A binder for this site has to solve two chemical problems at once: cover a hydrophobic patch between helices, and accommodate the lysines, arginine and aspartate around its rim. The target is a PIN domain-containing protein from Nonlabens, and the binder is a nanobody. All structures and outcomes here are computed predictions, untested by experiment.

Target: MKDRIFVDSNIFIYLLDSKNLQKQRKAGSFLKSIEEADVQISTQVVKEFCNVMINKFKLSETTVRDSLSLFSRMSIADTPISLIQKAIQLKYKYQLQFYDSIIVAAALETHCNILYSEDMQHSQSIEGLQIINPFQN

Starting nanobody: EVQLVESGGGLVQPGGSLRLSCAASGRTFDIKLMGWFRQAPGQEREFVALIKLKDGRTDYSDSAKGRFTISRDNAKNTVYLQMNSLKPEDTGVYFCAASEFLFFGFPYWGQGTQVTVSS

Folding the sequences together gives this model.
């Protein structure tokens, strides 16, 4: 049985965030630990990753493009209106924050077993999706 | 675990040069990318230079390009930053960083070495 996991954007952003070295280190270890998994992410992850590299670190075009190799083996979930409609249902049913409900909807629609997120309740289960905070022991 | 130790910082006059070194120890086999960042008081850490250890390709910030050169000695697990034509705005703590990834993102950091450029 193959694990399919959805990874929230903030975990990738911690890898770039030189202000919180402890979480930066943990994000690196986490990414290494899931390198064999079937990973799903949102398009927002890629956009935010690029924005930090371009605007905060002012990296060359070559380095920004080369760094997209991180995402080359990941599946990227779109956010069509139908997904947002599902997210609204989840928001009201489970009393989620709206942007959290979009992430949960994306993970459910891509048939993930696990959603890794720091900002949601650790060990919560929503319609068979297990929510895990990768920074919590 | 990877440990990084910087050296070579100091006080230098404008227009001068310094060579920084960063020695990596521990589990260095998996390190693929190394770089230099700097931090002036009250500011965030700023990217300076990086080098891919396998093929030697480099990248530089706009402020470093043309004046600084990053290089490597894989046999010693060490990278260097040759800084020429130093300016007062180059003053800060210089940090070595390392990653087991080929993409930009650095889990490992040294303690830093002070560079001061003043007359």
């Amino acid at each position: 049985m193959k694990d399919r996991i959805f990874v929230d954007s903030n975990i990738f952003i911690y890898l770039l965030d030189s202000k919180n070295l402890q979480k930066q280190r943990k994000a690196g270890s986490f990414l290494k630990s899931i390198e064999e998994a079937d990973v799903q992410i949102s398009t927002q992850v890629v956009k935010e990753f690029c924005n930090v590299m371009i605007n905060k670190f002012k990296l060359s075009e070559t380095t920004v493009r080369d760094s997209l190799s991180l995402f080359s083996r990941m599946s990227i979930a779109d956010t069509p209106i139908s997904l947002i409609q599902k997210a609204i249902q989840l928001k009201y049913k489970y009393q989620l924050q709206f942007y959290d409900s979009i992430i949960v909807a994306a993970a459910l629609e891509t048939h993930c077993n696990i959603l890794y997120s720091e900002d949601m309740q650790h060990s919560q289960s929503i319609e068979g999706l297990q929510i895990i905070n990768p920074f919590q022991n | 675990e990877v440990q990084l130790v910087e050296s070579g910082g100091g006080l230098v006059q404008p227009g001068g040069s310094l060579r920084l070194s960063c020695a990596a120890s521990g589990r260095t086999f998996d390190i693929k990318l190394m770089g230099w960042f700097r931090q002036a008081p009250g500011q965030e850490r700023e990217f300076v230079a990086l080098i891919k250890l396998k093929d030697g390709r480099t990248d530089y910030s706009d402020s470093a390009k043309g004046r600084f050169t990053i290089s490597r000695d894989n046999a010693k697990n060490t990278v260097y930053l040759q800084m020429n034509s130093l300016k007062p705005e180059d003053t800060g703590v210089y940090f070595c960083a390392a990653s087991e990834f080929l993409f930009f993102g650095f889990p490992y950091w040294g303690q830093g070495t002070q560079v001061t450029v003043s007359s």

Numbering runs sequentially along each chain, without an antibody scheme. The nanobody's CDR3 loop covers the patch, while its CDR2 and framework supply salt bridges at the rim. Every mutation is in the nanobody, and each design is compared with the reference, the best design so far.

## Design 1: P107T

With P107T in CDR3, predicted affinity rises. Proline rests against target L15 and R25, with a backbone hydrogen bond to R25. Threonine lies against Q24 and R25 without that bond. Its hydroxyl may suit this polar edge, though the contacts do not clearly explain the gain. This becomes the reference.

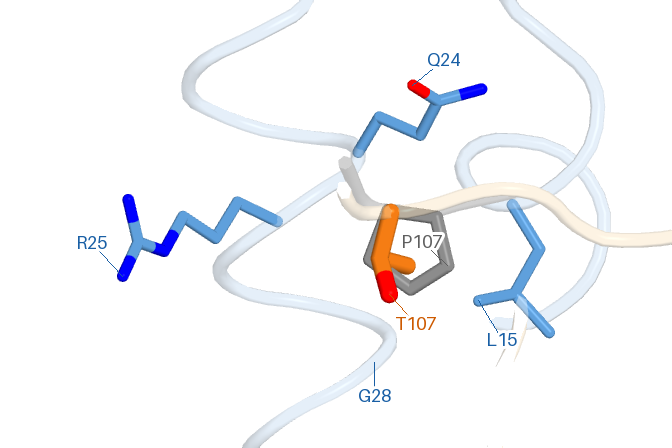
P107T near target L15, Q24, R25 and G28, with the old side chain gray, the new one orange and target residues blue. Throughout, dashed lines are the polar contacts of just the one model drawn; only those that persist from model to model count as bonds in the text.

## Design 2: T107D

T107D is expected to be a much weaker binder. Threonine's contacts with target Q24 and R25 give way to a complex that cannot be modelled reliably. Aspartate might seem a natural partner for arginine, but charge is costly to desolvate, and the hydrophobic patch is close by.

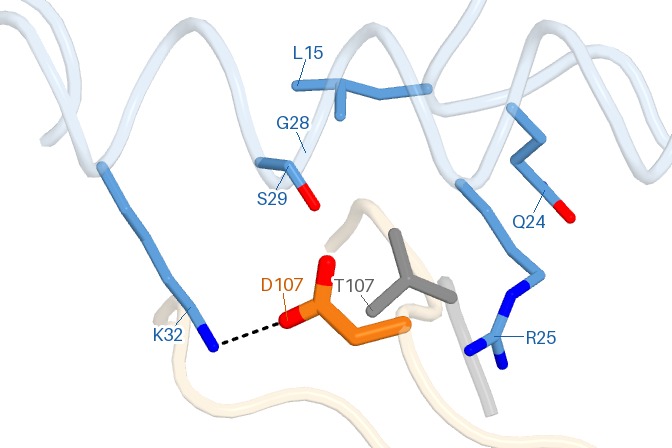
T107D near target L15, Q24, R25 and G28.

## Design 3: L50F, F103D, G105V

The calculation strongly disfavors L50F in CDR2 combined with F103D and G105V in CDR3. F50 gains contact with target T63, and V105 with L15 and F49. However, D103 only grazes target L70, where phenylalanine covered L15, S67 and L70, and framework E44 loses its salt bridges to target K19 and K56. A carboxylate beside leucines is a plausible liability, but the three effects cannot be separated.

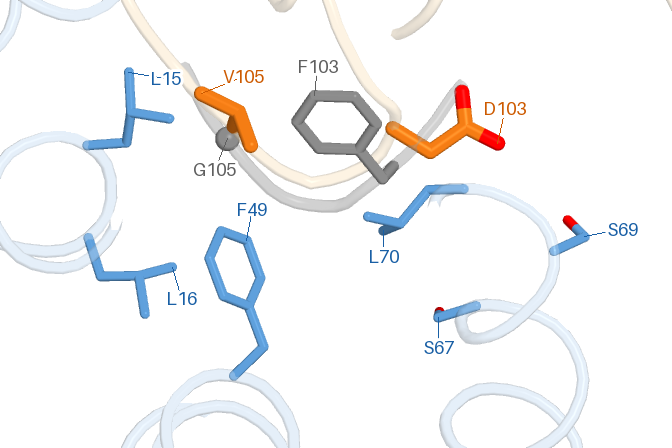
F103D and G105V near target L15, F49, S67 and L70.

## Design 4: F104W

Predicted affinity falls sharply with F104W. Phenylalanine nestles among target L16, M53, F57 and L59 and makes a backbone hydrogen bond to S67. Tryptophan gives these up for F49, L70 and F71. The larger ring probably cannot fit the original pocket.

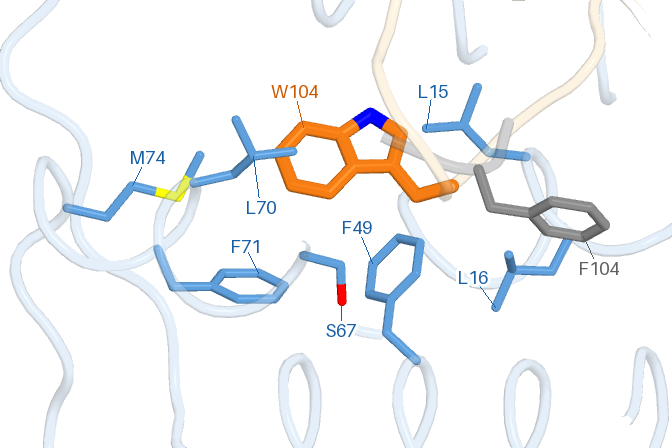
F104W near target L16, F49, L70 and F71.

## Design 5: F101L, F103A, T107D

Together, F101L, F103A and T107D give a weaker predicted binder. L101 leaves target G28 and brushes L70, A103 retains only S67, and D107 leaves Q24 and R25. Thinner packing may be responsible, though no single mutation can be blamed. Aspartate at 107 does allow a modelled pose here, which cautions against reading too much into design 2.

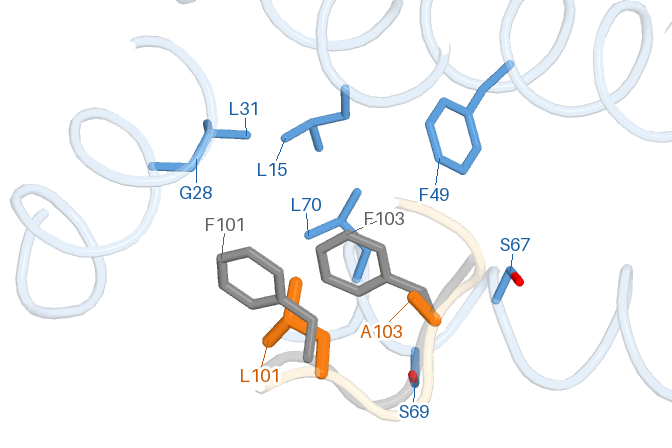
F101L and F103A near target L15, G28, S67 and L70.

## Design 6: F106K

F106K in CDR3 is heavily disfavored by the calculation. F106 meets the target through a backbone hydrogen bond to Q24, which lysine could also make, yet the variant has no dependable pose. The contacts do not explain this; perhaps the ring supports the loop's shape.

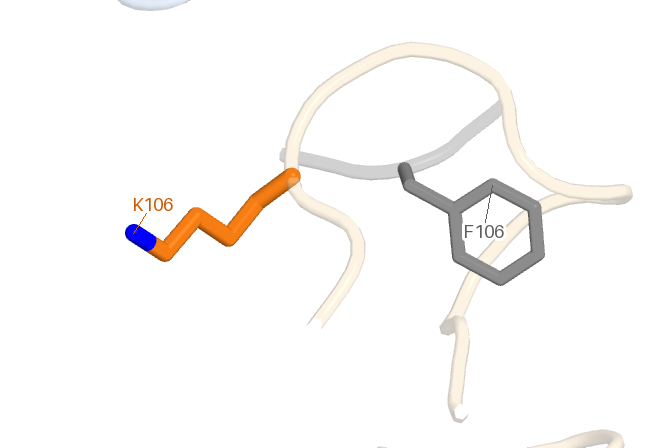
F106K, with no target residue close enough to be drawn.

## Design 7: L102I, F103R, F104S

Combining L102I, F103R and F104S lowers predicted affinity greatly. L102 only skims target S69, but the two phenylalanines cover much of the hydrophobic patch. With charged and polar groups in their place, the model finds no convincing arrangement. Losing both rings is a likely cause, though neither change is isolated.

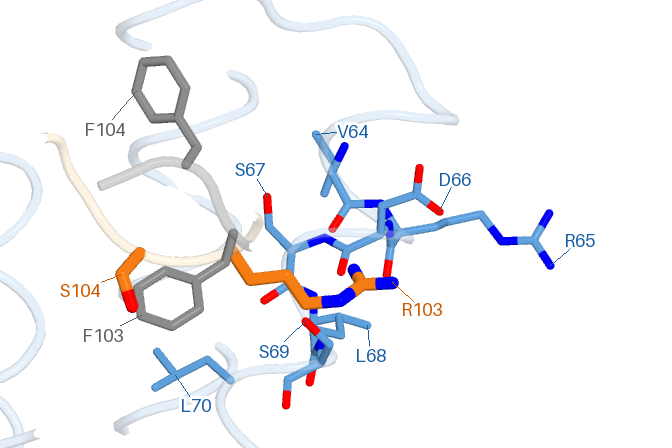
F103R and F104S, laid onto the reference pose, near target D66, S67, S69 and L70.

## Design 8: F103S

F103S is expected to be a stronger binder. Serine gives up the ring's contact with target L15, keeps S67 and L70, and adds a hydrogen bond to the S67 backbone. Meanwhile, nanobody F101 gains contacts with target L15, L31 and L70. The small side chain seems to make room for a neighboring ring while adding a polar anchor. The new reference carries S103 and T107.

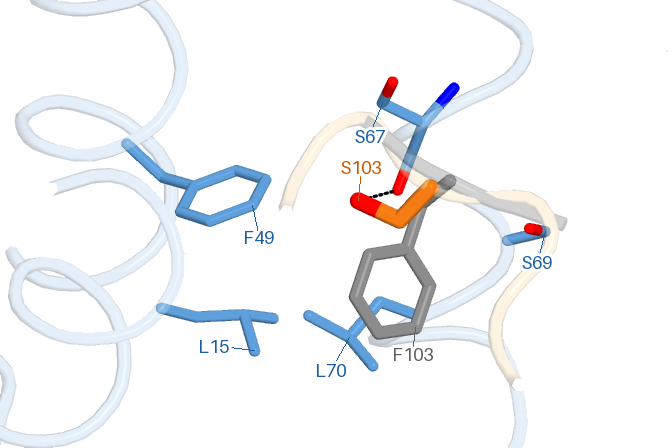
F103S near target L15, S67 and L70.

## Design 9: F101L

On its own, F101L lowers predicted affinity. The ring spans target L15, G28, L31 and L70, whereas leucine only grazes L15 and L70. Hydrophobicity alone appears insufficient without the ring's breadth, even though nanobody E100 gains a salt bridge to target K32.

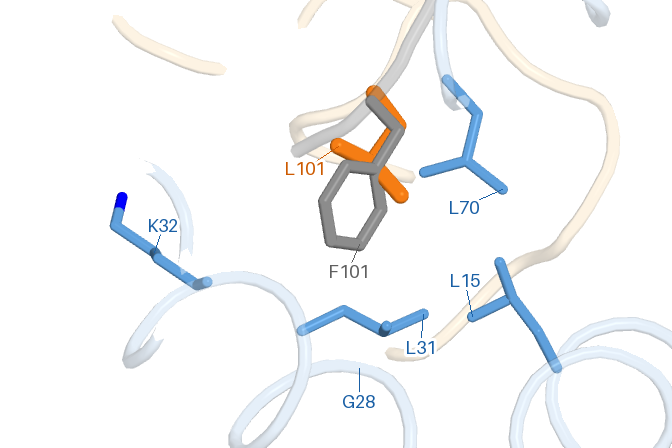
F101L near target L15, G28, L31 and L70.

## Design 10: G105L

G105L gives a far weaker predicted binder. Glycine lies lightly against target L15 and L16, and leucine presses into L15, F49 and L70. In exchange, nanobody F101 loses target L15 and G28, and S103 loses L70. The added bulk probably displaces its neighbors, or the loop may need glycine's backbone freedom.

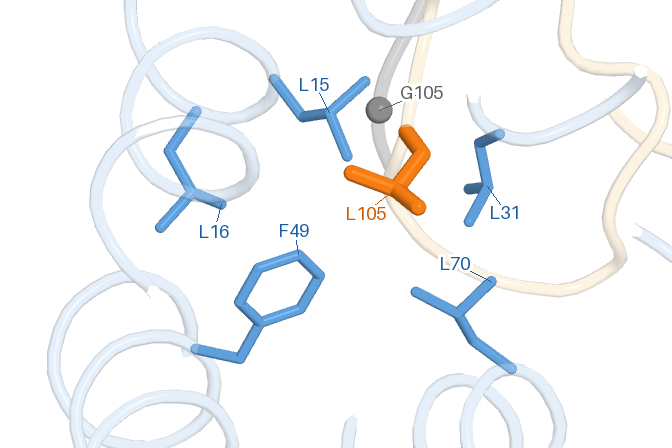
G105L near target L15, L16, F49 and L70.

## Design 11: L102Y

L102Y leaves predicted affinity essentially unchanged. Both side chains only brush target D66 and S69, with tyrosine also skimming S67. This position seems too peripheral for a ring to help, and the reference keeps leucine.

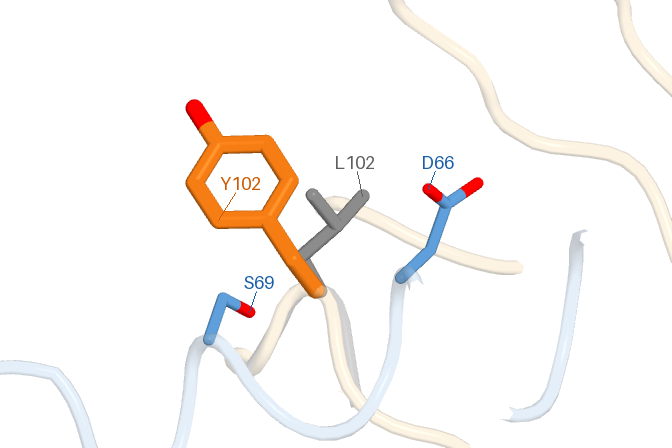
L102Y near target D66 and S69.

## Design 12: F101N, L102Q, G105S

The calculation disfavors F101N, L102Q and G105S together. N101 keeps only a trace of contact with target L70, Q102 stays peripheral, and S105 meets L15. The nanobody also loses the salt bridge from E1 to target R25 and the backbone hydrogen bond from F106 to Q24. Removing the ring at 101 may contribute, as design 9 suggests.

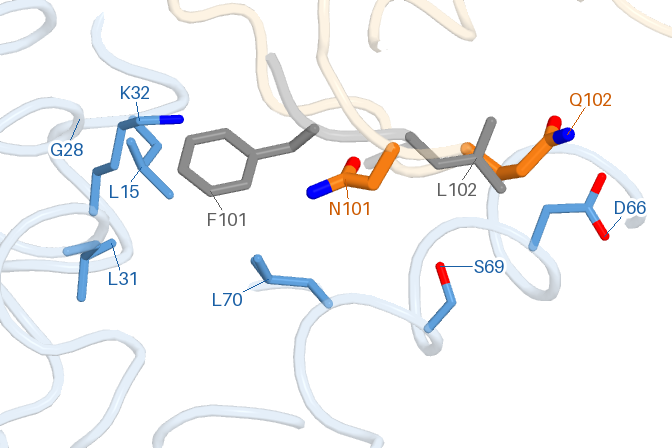
F101N and L102Q near target L15, L31, D66 and L70.

## Design 13: E100L, S103E, G105H

Predicted affinity drops steeply with the CDR3 mutations E100L, S103E and G105H. L100 loses glutamate's slight contact with target K32, and E103 lacks serine's hydrogen bond to S67. H105 contacts target L15, while nanobody F101 loses it. Crowding and a poorly placed charge are both plausible causes.

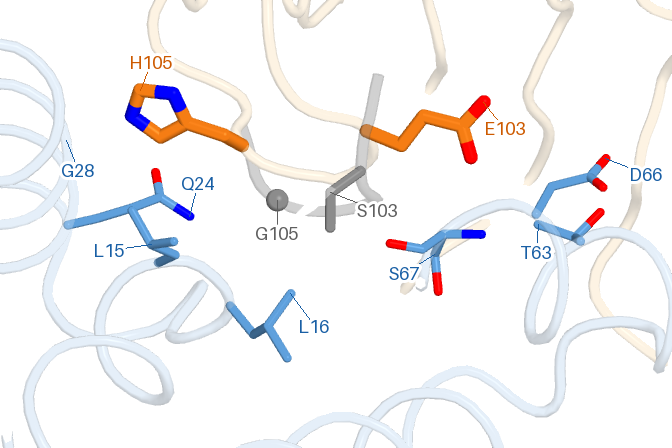
S103E and G105H near target L15, L16, D66 and S67.

## Design 14: F101Y

F101Y is expected to bind more weakly. Tyrosine keeps target L70 but loses L15, G28 and L31. Its hydroxyl probably fits poorly on this nonpolar surface and shifts the ring. Once again, a new salt bridge from nanobody E100 to target K32 does not make up the loss.

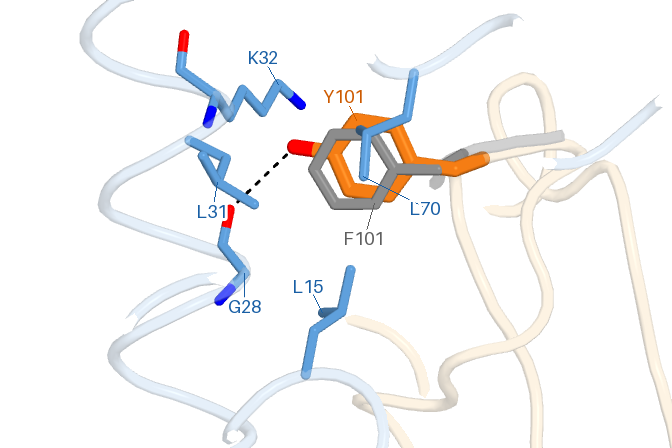
F101Y near target L15, G28, L31 and L70.

## Design 15: K52Y, E100Y, T107P

The calculation favors K52Y in CDR2 combined with E100Y and T107P. Y52 trades a salt bridge with target D66 for light contact with T63 and D66, while Y100, like glutamate, just brushes K32. The restored proline lies against target L15 and G28, where threonine touched R25. That packing may help, but proline was less favored than threonine in design 1, so context may matter and no mutation earns sole credit. All three are kept.

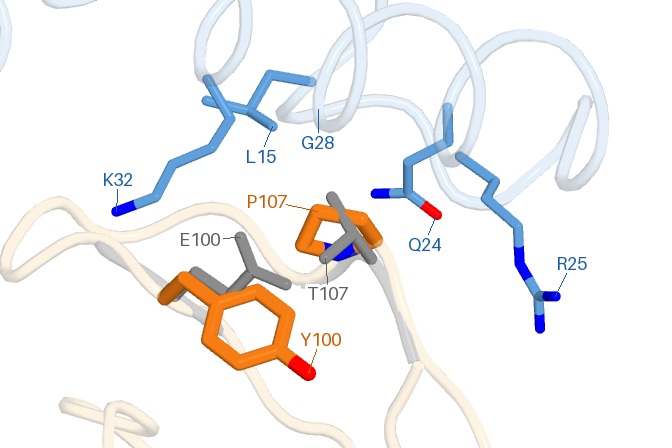
T107P and E100Y near target L15, R25, G28 and K32.

## The final reference

Design 15 is the best overall. It differs from the start by K52Y, E100Y and F103S, has a confidently modelled interface, and is expected to be a much stronger binder.

Final nanobody: EVQLVESGGGLVQPGGSLRLSCAASGRTFDIKLMGWFRQAPGQEREFVALIYLKDGRTDYSDSAKGRFTISRDNAKNTVYLQMNSLKPEDTGVYFCAASYFLSFGFPYWGQGTQVTVSS

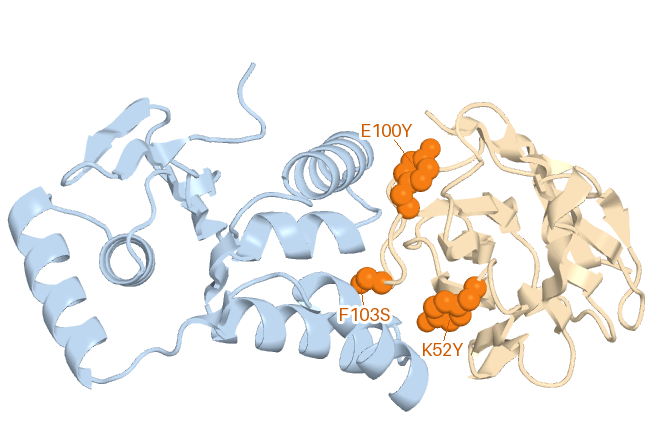
The final complex, with the target pale blue, the nanobody pale orange and side chains that differ from the start as orange spheres.

## What this target wants

The predictions favor phenylalanine at nanobody position 104, among target L16, M53, F57 and L59, and at 101, against G28, L31 and L70. Between them they favor a small hydrogen-bonding serine at 103. Glycine is preferred at 105, phenylalanine at 106, and proline or threonine at 107, while 102 accepts leucine or tyrosine.

At the rim, the best design keeps salt bridges from nanobody E1 to target R25, E44 to K19 and K56, and R57 to D66, plus hydrogen bonds from D59 to S60 and T63 and from W109 to Q24. These positions were never varied, so their individual worth is unknown.

The calculations argue against a larger ring at 104, leucine or tyrosine at 101, bulk at 105, and new charges at 106 or 107 and probably 103. An added contact is no gain if it displaces a well-fitted neighbor.